# Reading a nanobody interface on a YdeI/OmpD-associated protein

A tryptophan on a β-strand marks the site where this nanobody is modelled against its target, a bacterial YdeI/OmpD-associated family protein. The site also takes in a helix, other strands and lysine-bearing loops.

Target sequence: MMTIYKFQAELEIIGINPFVALPIDILQHIFIDSGRKKSPIAICGQVNGNDYKQNLMFFKGNWRLYVNTTMLKNSPKRIGELVDFTIAYDLEPRMVKQPQVLSEALAKNLEAKEVFEQLTASKQLEINRYIARLKTDEAIERNVARAIGFLLGKNRFVGRDKP

Starting nanobody: QVQLQESGGGLVQAGGSLRLSCTTSGFTSSNGEISWFRQAPGEEREFVGAILVLTDIEYYADSVKGRFTISRDNAKNTFYLQMNSLKTEDTAVYYCAAKVQVYVGGTRVRVKWYWGQGTQVTVSS

All structures and outcomes here are computed rather than measured, with effects on binding inferred from predicted complexes. Residues are numbered sequentially along each chain, not by an antibody scheme.

At the start, binder Y59 in CDR2 packs against that tryptophan, W63, and hydrogen-bonds to it. Other CDR2 residues cover the target helix, while CDR3 reaches from target G61 to Q8 and E10. Each design is compared with the baseline, the best sequence so far.

## The far side of CDR3

The first design, R110N/V111Q, is expected to enhance affinity greatly and becomes the baseline. Binder N110 has no stable partner, and both arginine salt bridges to target E10, from binder positions 108 and 110, disappear. Binder Q111 grazes target A21, as valine did, and also N62. Glutamine brings hydrogen-bonding capacity, but these contacts do not explain the gain.

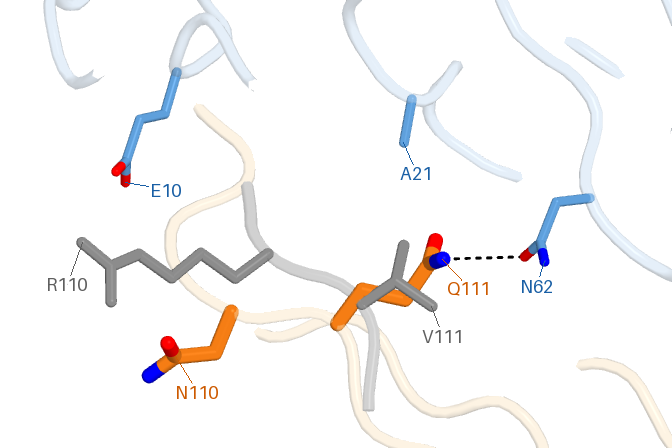
R110N/V111Q, with old side chains in gray, new ones in orange and target E10, A21 and N62 in blue. Throughout, dashed lines are the polar contacts of just the one model drawn; some don't hold up in repeat predictions, and the text doesn't count them.

## Around the target helix

With K99S/G106K, a large reduction in affinity is expected, and the baseline stands. Binder K99 had rested on target I24 and hydrogen-bonded to the backbone of G61, while binder G106 had no consistent contact. The variant cannot be placed reliably. Serine may be too short to do lysine's job, but losing a flexible glycine could also matter.

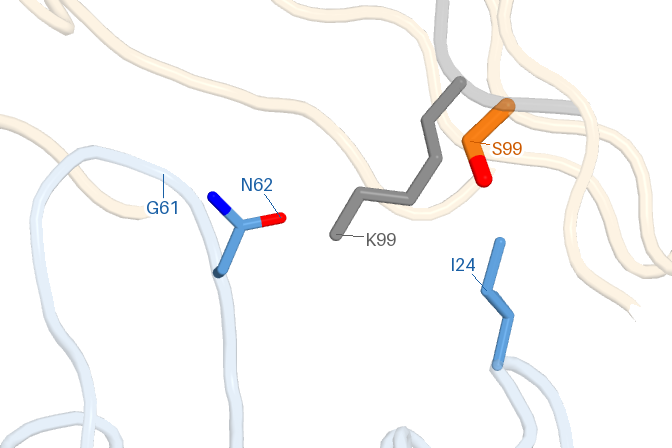
K99S beside target I24, G61 and N62.

L52S/G106I is also expected to reduce affinity sharply and is dropped. Binder L52 had packed against Q28 and F31 on the target helix, a surface that a small polar serine would probably cover poorly. Again there is no trustworthy pose, and because both designs replace binder G106, that change may be a shared cause.

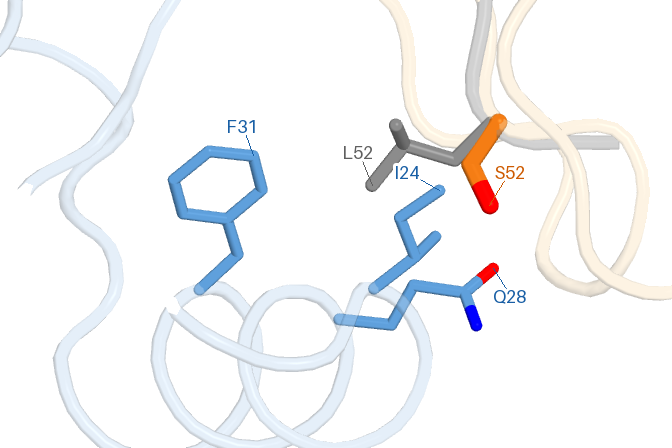
L52S, laid onto the earlier design's pose, with target I24, Q28 and F31.

The single swap L54V leaves predicted affinity about the same, so leucine stays. Binder L54 leans on target Q28, which the shorter valine only brushes. That packing appears to contribute little.

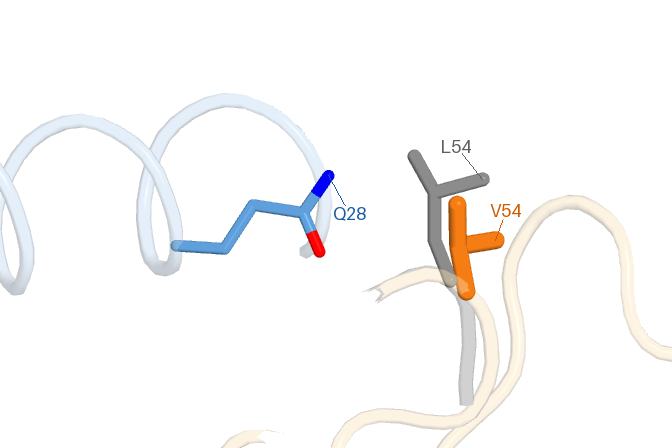
L54V next to target Q28.

Pairing swaps as L54I/Y103F is expected to reduce affinity, and neither is kept. Binder I54 loses steady contact with target Q28, and binder F103 loses tyrosine's light touch on target P23, I24 and D25. The missing hydroxyl is a plausible cause, since valine is tolerated at position 54, but the effects are not separated.

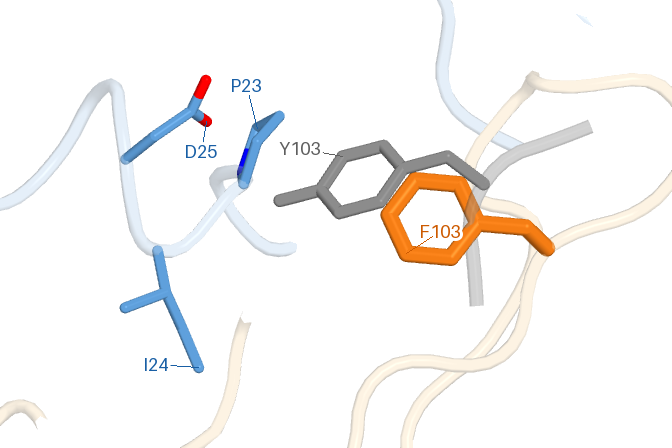
Y103F near target P23, I24 and D25.

## CDR3 along the strand, CDR1 by the helix

N110R is expected to enhance affinity and joins the baseline. Neither residue holds a steady target contact in this comparison, but binder R108 regains its salt bridge to target E10, suggesting an indirect benefit. The baseline now differs from the start only by V111Q, which isolates that swap as the source of the earlier predicted gain.

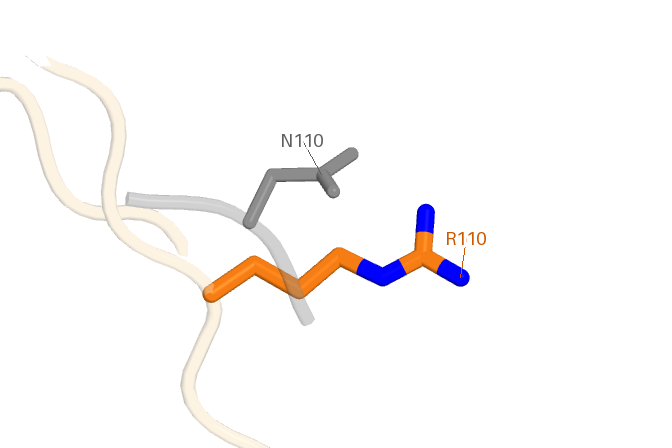
N110R, with no target residue close enough to be drawn.

For R108E/V109P, the expectation is reduced affinity, so the baseline holds. Binder E108 puts a negative charge beside target E10, where arginine had formed a salt bridge. Binder V109 had made a backbone hydrogen bond with target Q8; proline, which lacks an amide hydrogen, only packs there. Charge repulsion is a likely contributor, though the pair leaves it unproven.

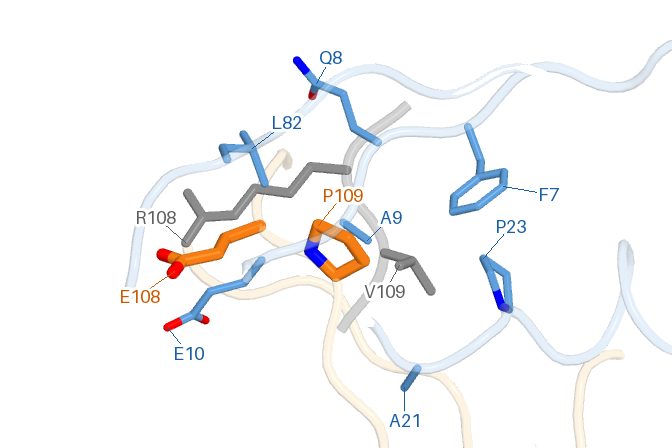
R108E/V109P among target Q8, A9, E10, P23 and L82.

G32A/R108Y is expected to enhance affinity, and both swaps carry forward. Binder Y108 gives up the salt bridge to lie against target A9 and P23 and hydrogen-bond to the backbone of A21. Tyrosine suits such a patch, offering a flat ring for small nonpolar residues and a polar tip.

Nearby, binder V109 forms a backbone hydrogen bond with target E10, and binder Q111 settles against target A21. Binder A32 only skims target I24, as glycine did. The contacts point toward tyrosine, although alanine could help by stiffening CDR1.

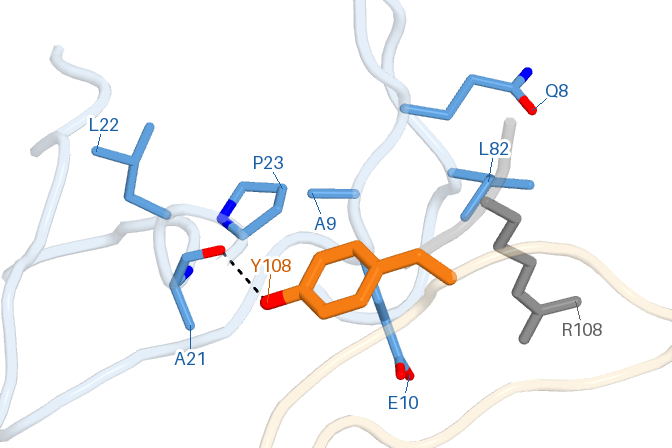
R108Y with target A9, E10, A21, P23 and L82.

Affinity is expected to fall with N31W/Y108M, which is set aside. Binder M108 still touches target P23 but loses the A9 packing and the bond to A21, consistent with a role for tyrosine's ring and hydroxyl. Binder W31, like asparagine, hardly reaches target I24 and D25, though its bulk may carry a separate cost.

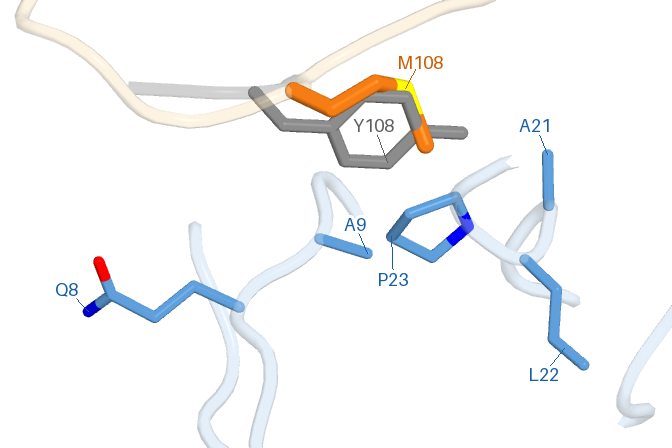
Y108M facing target A9, A21 and P23.

## The helix face and its approach

T55L/I57S makes no clear difference to predicted affinity and is not adopted. Binder L55 keeps threonine's packing on target Q28 without its hydrogen bond. Binder S57 trades isoleucine's packing on target F31, I32 and K37 for hydrogen bonds to Q28 and K37. The new polar contacts may offset the losses.

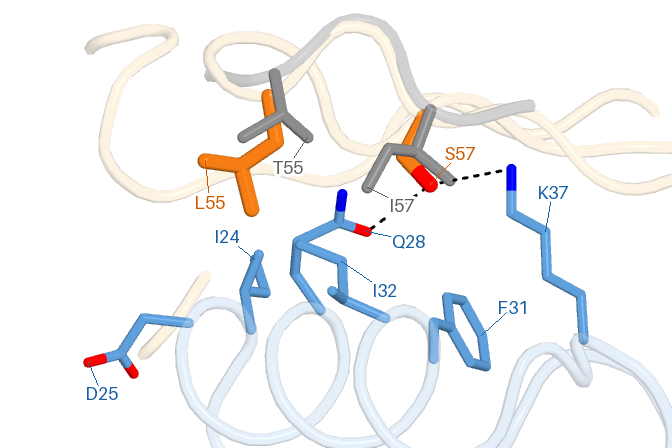
T55L/I57S against target Q28, F31, I32 and K37.

On its own, Q101I is expected to reduce affinity greatly, so glutamine remains. Both side chains pack against target P23 and I24, but only glutamine can hydrogen-bond to the I24 backbone. Packing also slips elsewhere, including that of binder Y59 on target W63 and binder W113 on target G61. The hydrogen bond may therefore help seat the whole nanobody.

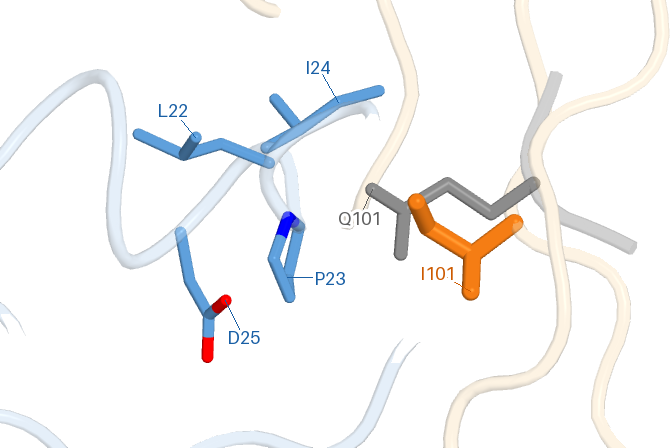
Q101I beside target L22, P23, I24 and D25.

## Contacts near target Q8 and Q28

Predicted affinity holds roughly level with L54A/V109P, leaving the baseline unchanged. Binder position 54 is marginal to target Q28 here, whether leucine or alanine. Binder P109 loses the backbone bond to target E10 and just grazes Q8. This tolerance hints that glutamate was the greater problem in R108E/V109P, although the surrounding loop differs.

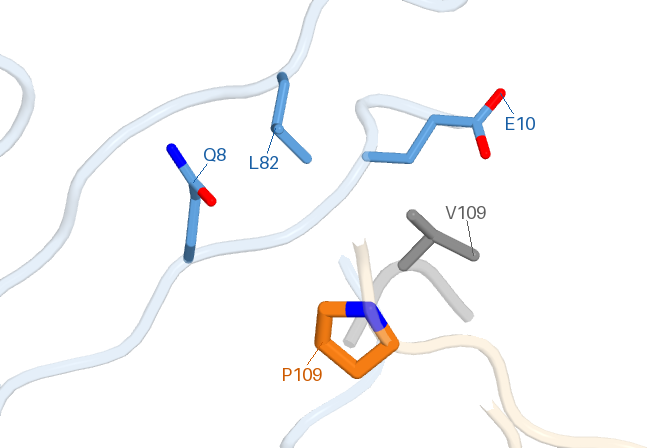
V109P near target Q8, E10 and L82.

N31D/T55V is likewise expected to leave affinity about the same and is not retained. Binder D31 stays at the fringe of target I24. Binder V55, similar in shape to threonine, preserves the packing on target Q28 but cannot form the hydrogen bond, which again looks dispensable.

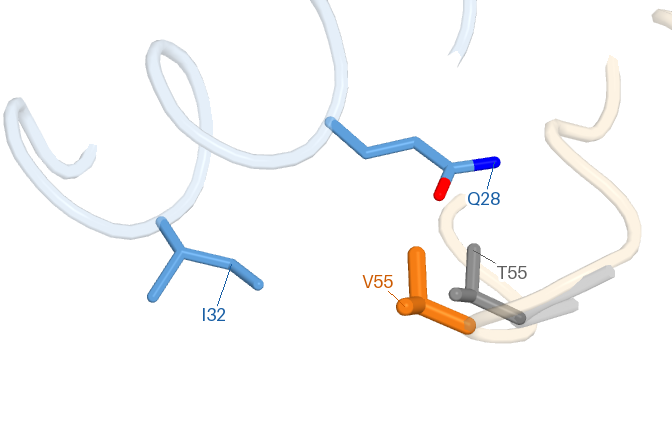
T55V with target Q28 and I32.

Little change in affinity is expected from V109N, and valine stays. Binder N109 shifts its backbone bond from target E10 to Q8, bonds to the A21 backbone and packs against P23. Meanwhile, binder Y108 loses those same contacts with A21 and P23, so the neighbours seem to exchange roles without net benefit.

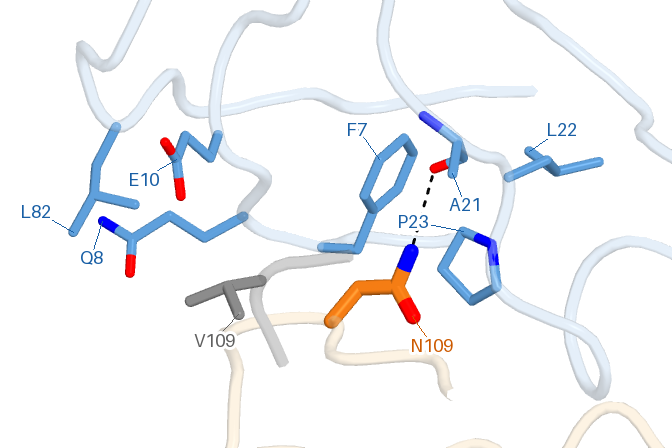
V109N among target Q8, E10, A21 and P23.

## CDR2 and the base of CDR3

I57V/K99E is expected to reduce affinity severely and is discarded. No dependable pose emerges. In the baseline, binder I57 packs on target F31, I32 and K37, and binder K99 bonds to the backbone of target G61. Valine is a modest trim, whereas glutamate reverses a charge and cannot donate lysine's hydrogen bond. Position 99 is the stronger suspect, though it is never changed alone.

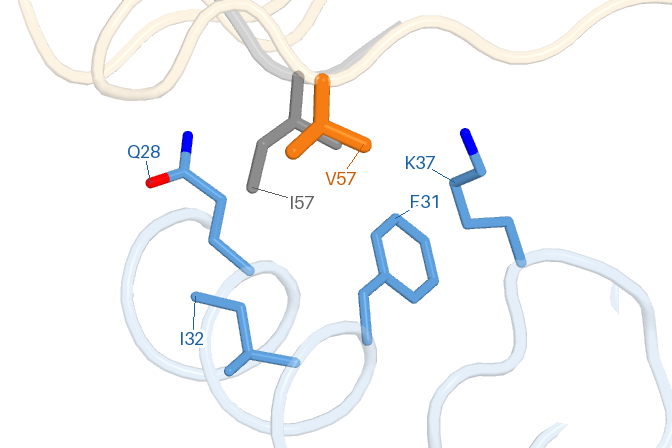
I57V by target Q28, F31, I32 and K37.

## The whole interface

The best design overall carries G32A/R108Y/V111Q. Its interface is confidently modelled, and it is expected to bind far more strongly than the start.

Final nanobody: QVQLQESGGGLVQAGGSLRLSCTTSGFTSSNAEISWFRQAPGEEREFVGAILVLTDIEYYADSVKGRFTISRDNAKNTFYLQMNSLKTEDTAVYYCAAKVQVYVGGTYVRQKWYWGQGTQVTVSS

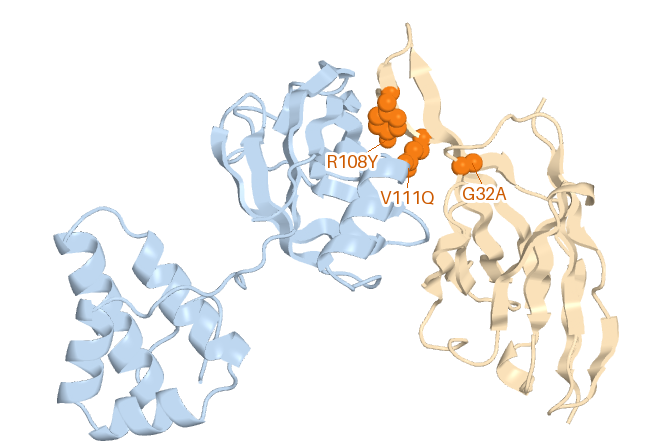
The final complex, with the target in pale blue, the binder in pale orange and side chains that differ from the start as orange spheres.

The predictions favor CDR3 side chains that combine packing with hydrogen bonds to the target's backbone. The firmest cases are binder Q101, bonded to target I24, and binder Q111, which in the final model packs on target A21 and bonds to L22. Tyrosine at 108 and lysine at 99 fit this pattern, on evidence from paired swaps. Arginine is preferred at 110, where it ends up in a salt bridge with target E10.

Binder L52, I57 and Y59 supply nonpolar and aromatic cover around target F31 and W63. Framework E44 and D62 pair with target K60 and K38, respectively, although they and Y59 are untested. Binder positions 54, 55 and 109 allow some variety.

The predictions argue against a purely nonpolar residue at binder position 101 and, less certainly, against an acid at 108, a short or acidic residue at 99, a small polar one at 52, or a bulky replacement for G106.